The target was a DUF3833 family protein from Sphingomonadales: MRPHGALQRWVGMRLLFSMSLILVAGCAGTPRLPAADVEAAAFPAIRFFEGRTEGSGRLKVVLKAPVPVTVQSLGRVAGDGSILLTQRIREGAKPERTREWQIREIAPGRYSGALTDAVGPVTGEARGNRLRFAYRMRSGLDVEQWLTLARDGRSADNVLVVRKFGVTVATLQETIRKVG

The starting design was a 66-residue minibinder: SSDFVAKAVRFFREYFRRGDVSEEEFERLLEKHGIPKEDFKDFMENADPDSPAGRRVRKAIEEAKQ

The two are predicted to dock like this:
Amino acid sequence: MRPHGALQRWVGMRLLFSMSLILVAGCAGTPRLPAADVEAAAFPAIRFFEGRTEGSGRLKVVLKAPVPVTVQSLGRVAGDGSILLTQRIREGAKPERTREWQIREIAPGRYSGALTDAVGPVTGEARGNRLRFAYRMRSGLDVEQWLTLARDGRSADNVLVVRKFGVTVATLQETIRKVG
Amino acid sequence: SSDFVAKAVRFFREYFRRGDVSEEEFERLLEKHGIPKEDFKDFMENADPDSPAGRRVRKAIEEAKQ
């Protein structure tokens, strides 16, 4: 590090940013996940999303600056035990949009369902406190997301990766919490 | 690299001109433009959108979509 006033400050700041970018980019197309507890009880997806939940995070689309994302969700469990989850999503300055999920537990810790604009089923698997969903959007995007349940059972970190043709084109990191 | 960026710019111009590109066509387009898929993935995942390379590729994509 050279001890020249303004140049020294600028060089140090650039190195910090470069190190952060390197850490984010070090994943093999998957962002860094929180530590999972595979010995914990399986993430109770339907119970977690029943009622109101709120998500807050940042979306990073390749070649664009990250933008904030908020999600307000309402989950209603039907008589057959499936959940209908309605989400209102705010992404940066874009108009609010909505999505609907229908998710059913088809075996212990295994889920199947549907999502607005998805092609084919949504699939889900819980192992310990980690829940993974995977699905393909009509636009040709493949989405994987990993939710990691907090110890108090009332919040989860969600890491979501969007790919096209196996190439990561966006990532979302958010925290989802139960409200009320 | 600047050589990679020039190839990526040409790739994106053709990619969007064709529209509705299949995965097989995507891979053939990368080969045609001399872009190893792993280098393409690395650039897309790691590129600073405000770098000279990032700005050139972003501009090429925007122009190709018009």

The site centered on two stretches of the target, Val62 to Ala65 and Lys164 to Thr168, both part loop and part strand. Binder helix 2 lay against target Phe165, helix 3 spanned both stretches, and the following loop and helix 4 met target Leu63. All structures and outcomes here were computed, and none was confirmed by experiment.

## Step 1: Lys37 and Lys65

The first variant had tyrosine in place of Lys37, which hydrogen-bonded to the backbone of target Phe165, and arginine in place of Lys65, which had no lasting contact. Predicted binding was essentially unchanged, so the starting design remained the working design. The binder docked differently, with Tyr37 bonding to the target's Val62 backbone and lying against Leu63 and Lys64, apparently an even trade.

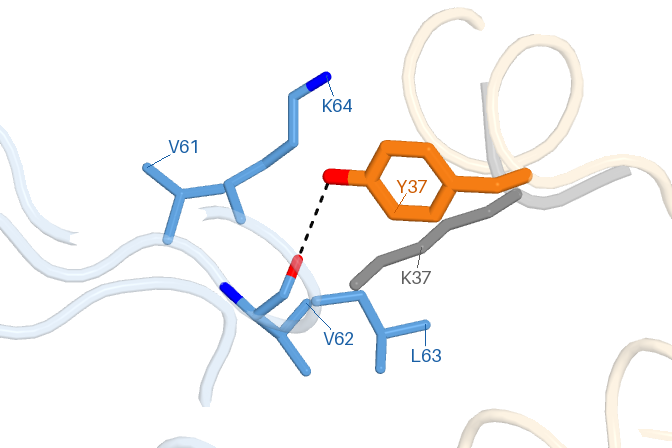
Tyrosine in place of Lys37 near target Val62, Leu63 and Lys64, with the old side chain gray, the new orange and the target blue. These views use one predicted model apiece and draw its polar contacts as dashes; a bond that most other predictions lack is treated as absent in the text.

## Step 2: Around Phe165

Next came glutamine in place of Tyr15, threonine of Val21, phenylalanine of Glu23 and tryptophan of Gly54. Glu23 had rested on target Phe165, while the others only grazed the site. Predicted binding was weaker, and the variant was dropped. In a new orientation, Phe23 met target Lys60, Val62 and Ala170, and Trp54 took over Phe165. The added bulk may have been hard to fit in the original arrangement.

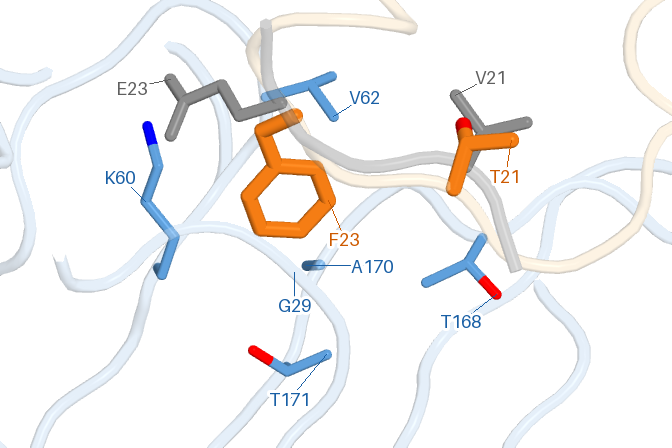
Phenylalanine in place of Glu23 and threonine of Val21, with target Gly29, Lys60, Val62 and Ala170.

## Step 3: Helices 2 and 4

This step put histidine in place of Glu27, glutamate of Arg28, alanine of Gly54 and arginine of Lys65. Only Gly54 reached the target, brushing Leu63. The variant was a better predicted binder and became the working design. The new side chains added no contacts, but a shift brought binder Arg58 against target Lys64. Alanine may have steadied helix 4, though its effect was not isolated.

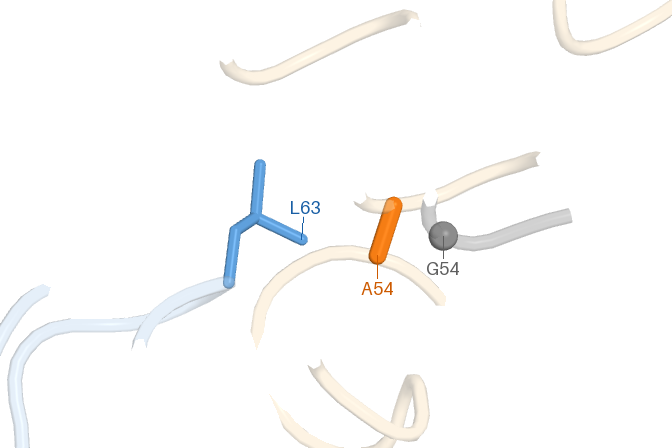
Alanine in place of Gly54 beside target Leu63.

## Step 4: Both stretches

Arginine went in place of Tyr15, isoleucine of Met44, valine of Pro49 and leucine of Glu62. On the target, Tyr15 had touched Phe165, Met44 Leu63 and Val167, and Pro49 Leu63 through Ala65, while Glu62 skimmed Lys64. Predicted binding was far weaker, and the set was discarded. The model could not place the binder reliably, perhaps because three packing residues changed at once.

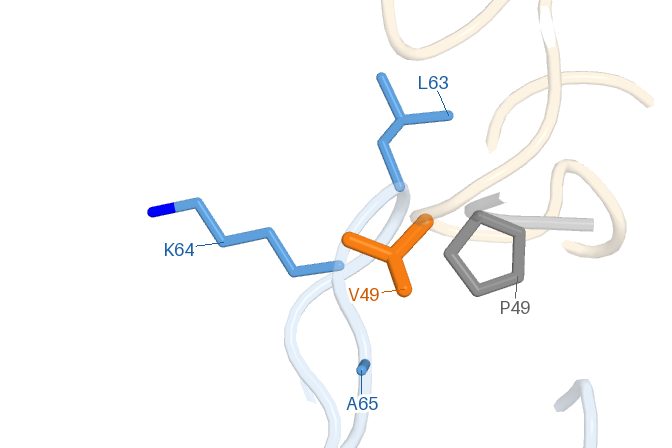
Valine in place of Pro49, overlaid on the earlier pose by target Leu63, Lys64 and Ala65.

## Step 5: Larger hydrophobic groups

The substitutions were isoleucine in place of Val21, tryptophan of Phe26, leucine of Lys37 and phenylalanine of Glu45. The first three had contacted target Phe165, Val21 only faintly, and Glu45 had hydrogen-bonded to Thr168. The combination was predicted to be very harmful and was not kept. The binder reoriented, setting Trp26 and Leu37 on target Leu63 and Phe45 on Val61 and Val169. This packing seemingly could not replace the lost hydrogen bonds.

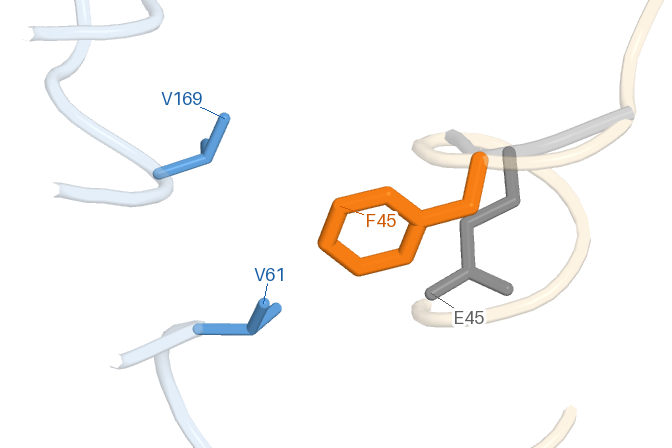
Phenylalanine in place of Glu45, with target Val61 and Val169.

## Step 6: Two tyrosines

Tyrosine went in place of both Phe16, which lacked steady contact, and Lys37, which bonded to the target's Phe165 backbone. The pair was predicted to stabilize the complex and was carried forward. Tyr37 kept that bond and added packing on target Val167, which binder Met44 gave up, while binder Lys41 gained a bond to the Gly166 backbone. A ring with a hydroxyl plausibly suits this mix of exposed backbone and nonpolar surface, although step 1 showed no gain from Tyr37 in another context.

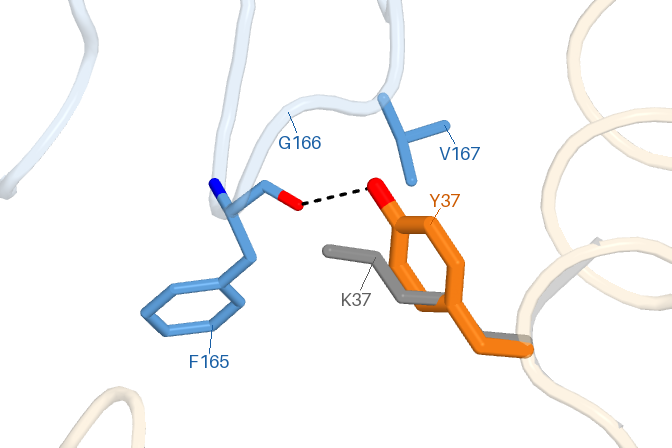
Tyrosine in place of Lys37 beside target Phe165, Gly166 and Val167.

## Step 7: Facing Phe165 and Thr168

Here methionine stood in place of Glu23, tyrosine of Phe26, leucine of Glu45 and methionine of Ile61. The first two had packed against target Phe165, Glu45 had touched Val167 and bonded to Thr168, and Ile61 had grazed Leu63. A much poorer predicted binder resulted, and the working design stayed. No dependable pose emerged; leucine's inability to form a side-chain hydrogen bond was one possible cause.

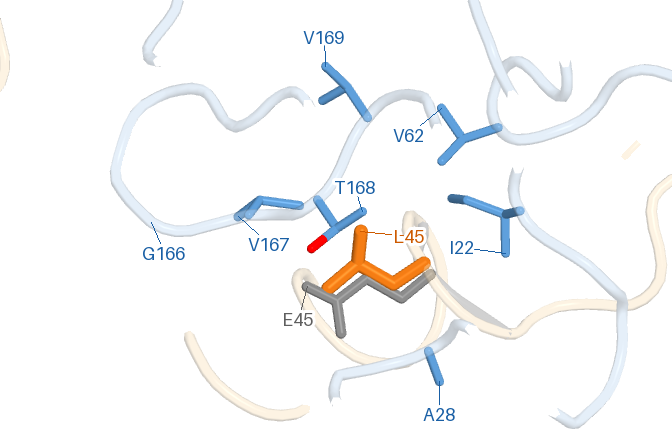
Leucine in place of Glu45, overlaid on the earlier pose near target Val167 and Thr168.

## Step 8: Glu23 and the periphery

This variant had phenylalanine in place of Tyr16, isoleucine of Glu23, serine of Ala47 and aspartate of Glu62. Glu23 had leaned on target Phe165, Ala47 and Glu62 had brushed Leu63 and Lys64, and Tyr16 stood clear. The set was predicted to weaken binding sharply and was abandoned. The binder's position became uncertain, which so few original contacts hardly explain.

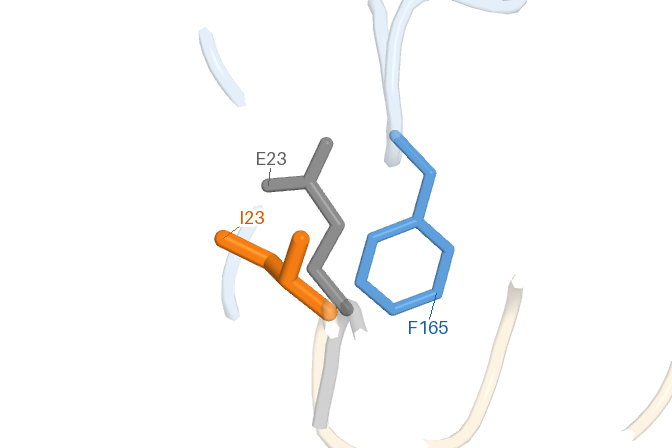
Isoleucine in place of Glu23, overlaid on the earlier pose beside target Phe165.

## Step 9: Around Leu63 and Lys64

Methionine went in place of Glu23, valine of Pro49, tryptophan of Arg58 and glutamate of the binder's noncontacting Ala64. Glu23 had met target Phe165; Pro49 and Arg58 had covered Leu63 and Lys64, with Arg58 also bonding to the Leu63 backbone. Predicted binding was much weaker, so none was retained. The replacements packed on the same partners, but the backbone bond vanished. That loss, or a looser loop without proline, may have been responsible.

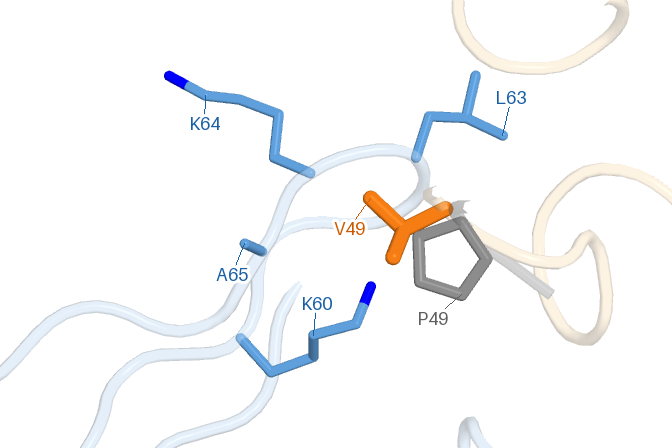
Valine in place of Pro49 against target Leu63, Lys64 and Ala65.

## Step 10: Away from the site

Leucine was tried in place of Arg18, isoleucine of Val21, and alanine of both Glu38 and Asp50. Only Val21 had touched the target, lightly, at Phe165. Together they were predicted to strengthen binding, and this became the working design. The pose shifted, but these positions gained no contacts, so any benefit was presumably indirect.

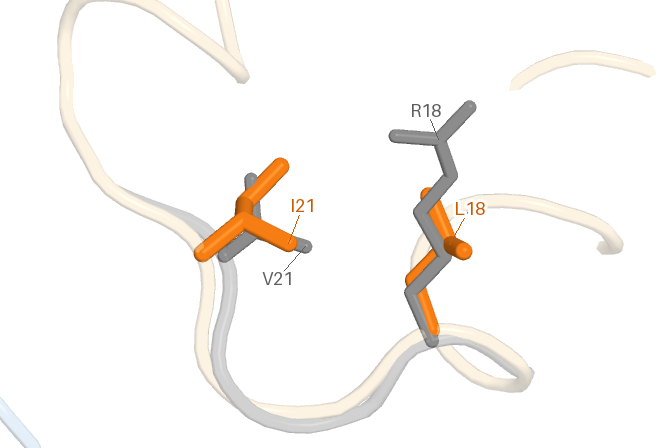
Isoleucine in place of Val21 and leucine of Arg18, with no target residue near enough to draw.

## Step 11: Helix 3 and its loop

This step had aspartate in place of Met44, serine of Glu45, and tyrosine of both Asp48 and Pro49. Met44 had covered target Val62 and Leu63, Glu45 had bonded to Thr168, Pro49 had spanned Leu63 to Ala65, and Asp48 was free. The changes were predicted to destabilize the complex severely and were set aside. No trustworthy pose remained. Burying aspartate against two aliphatic side chains would likely be costly.

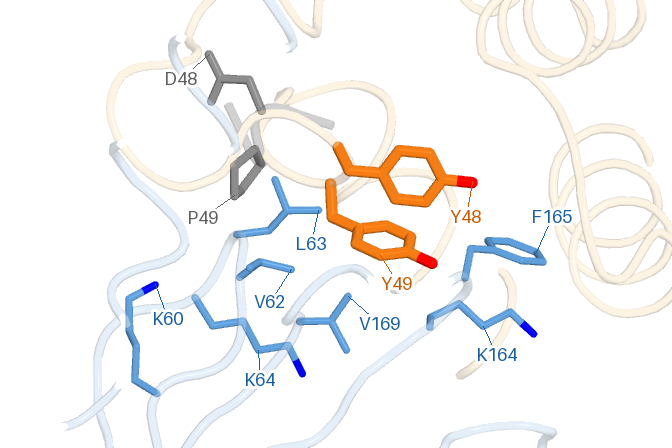
Tyrosines in place of Asp48 and Pro49, with target Val62, Leu63, Lys64 and Phe165.

## Step 12: Helices 3 and 4

Arginine came in place of Tyr37, tyrosine of Phe43, histidine of Arg58 and proline of Ile61. Tyr37 had engaged target Phe165 and Val167; the others had touched Leu63, Arg58 with a backbone bond and Ile61 only marginally. This was a far poorer predicted binder and went no further. Its placement was unreliable, possibly because proline disrupted helix 4 while both backbone-bonding residues were replaced.

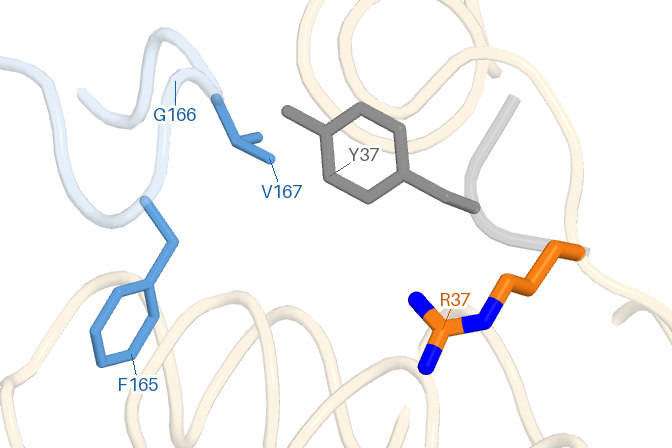
Arginine in place of Tyr37, overlaid on the earlier pose by target Phe165, Gly166 and Val167.

## Step 13: Around Val167

The variant carried histidine in place of the noncontacting Lys7, arginine of Tyr37, glutamine of Phe40 and valine of Pro49. Both aromatics had packed on target Val167, Tyr37 also bonding to Phe165, and Pro49 had lined Leu63 to Ala65. Predicted binding was again far weaker, leaving the working design unchanged. The model found no convincing pose, perhaps because polar groups had replaced the rings covering Val167.

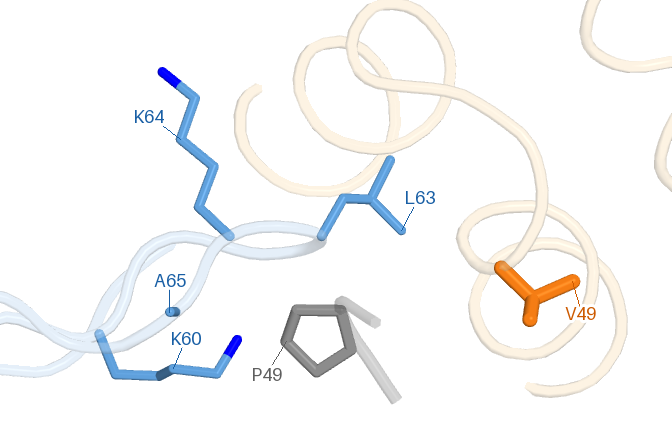
Valine in place of Pro49, overlaid on the earlier pose near target Leu63, Lys64 and Ala65.

## Step 14: Helix 2 and Lys41

Alanine went in place of Ser22, valine of Glu23, glutamate of Phe26 and histidine of Lys41. The first three had bordered target Phe165, Ser22 loosely, while Lys41 had bonded to Gly166 and touched Val167. The set was predicted to be strongly harmful and was dropped. The binder docked differently, Val23 and Glu26 moving to target Leu63 and His41 losing contact. A salt bridge from Glu26 to target Lys60 apparently could not compensate.

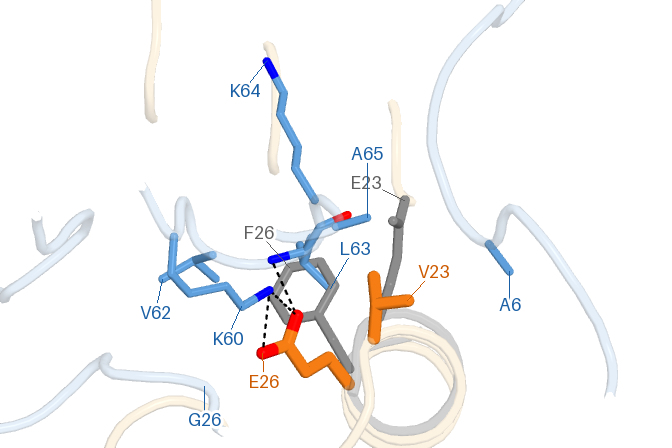
Glutamate in place of Phe26 and valine of Glu23, with target Lys60, Leu63, Lys64 and Ala65.

## Step 15: Glu45 and Asp48

Tryptophan was placed instead of Glu45, which bonded to the target's Thr168 backbone, with leucine in place of the noncontacting Asp48. The pair was predicted to weaken binding greatly and was not adopted. Trp45 spread over target Gly29, Thr168 and Thr171, but the bond disappeared, as did that from binder Lys41 to Gly166. Those bonds probably mattered more than broader packing.

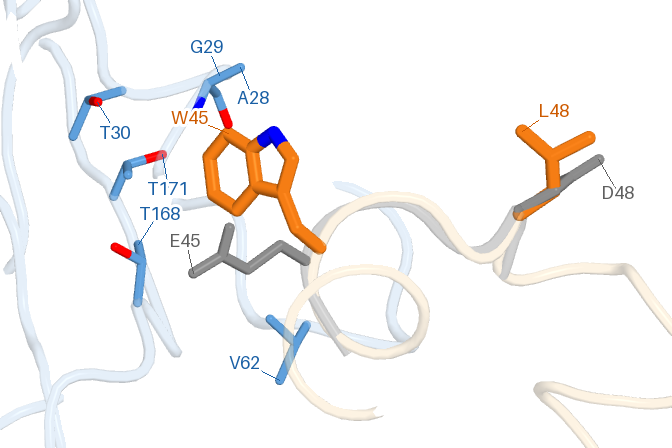
Tryptophan in place of Glu45 and leucine of Asp48, with target Gly29, Thr168 and Thr171.

## Step 16: Lys41 and Asp42

Leucine went in place of Lys41, which touched target Val167 and bonded to the Gly166 backbone, and glutamate in place of the noncontacting Asp42. The complex was predicted to be greatly destabilized, and both were discarded. Leu41 still packed on Val167 and Glu42 stayed clear, pointing to the missing hydrogen bond as the likely cost.

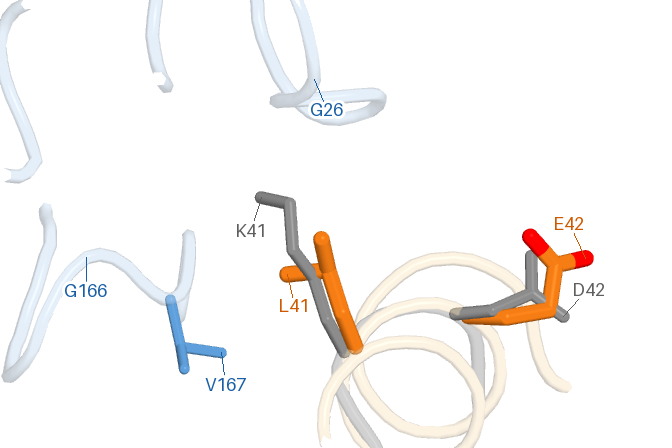
Leucine in place of Lys41 and glutamate of Asp42, near target Gly166 and Val167.

## Step 17: Positions 16, 21, 37 and 44

This step put leucine in place of Tyr16, valine of Ile21, lysine of Tyr37 and isoleucine of Met44. Tyr16 had stood clear, Ile21 had grazed target Phe165, Tyr37 had engaged Phe165 and Val167, and Met44 had covered Val62 and Leu63. Predicted binding was much weaker, and the working design stood. Lys37 kept the backbone bond without the Val167 packing, Ile44 left Leu63 for target Val24 and Val167, and binder Pro49 lost Ala65. Poorer coverage of the Leu63 loop may have contributed.

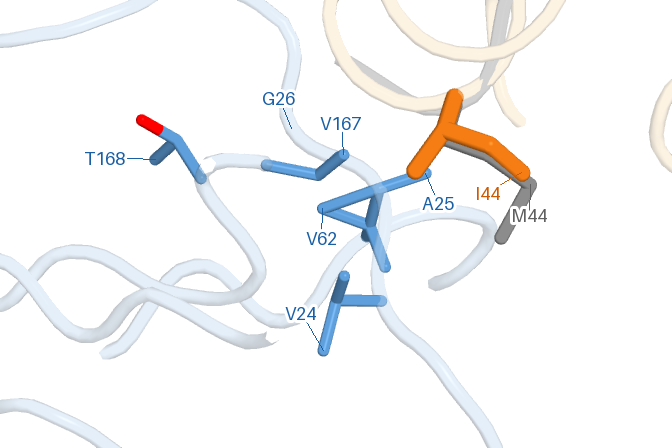
Isoleucine in place of Met44, with target Val24, Val62 and Val167.

## What the target wants

The best design, from step 10, was a far better predicted binder than the start and had a confidently modelled interface: SSDFVAKAVRFFREYYRLGDISEEEFHELLEKHGIPYADFKDFMENADPASPAARRVRKAIEEARQ

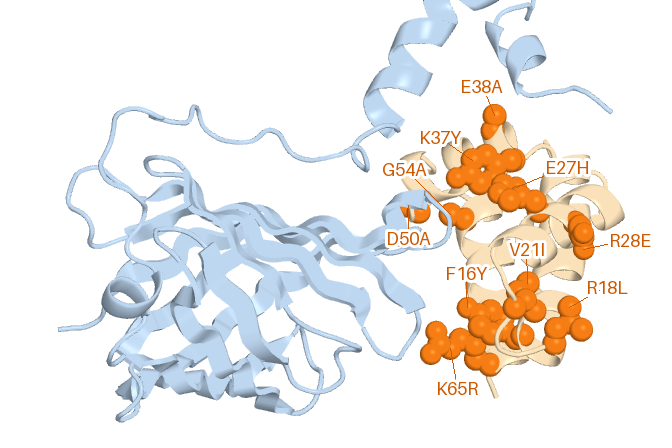
The final complex, with the target pale blue, the binder pale orange and side chains changed from the start as orange spheres.

The predictions favored nonpolar cover for three target side chains. Phe165 was met by binder Tyr15, Phe26 and Glu23, Val167 by the rings of Tyr37 and Phe40, and Leu63 by Phe43, Met44, Pro49 and Val57.

They also favored long side chains that could pack and hydrogen-bond to the target's backbone: Tyr37 to Phe165, Lys41 to Gly166, Glu45 to Thr168 and Arg58 to Leu63. Binder Tyr15 added a bond to target Lys164.

The predictions argued against trading these bonds for hydrophobic bulk, most clearly at binder positions 41 and 45, and against putting polar groups at 26, 40 or 44. Every variant that replaced Glu23 or Pro49 also fared worse. Gains came from sets that preserved the main contacts and mostly altered the periphery, though no substitution was tested alone.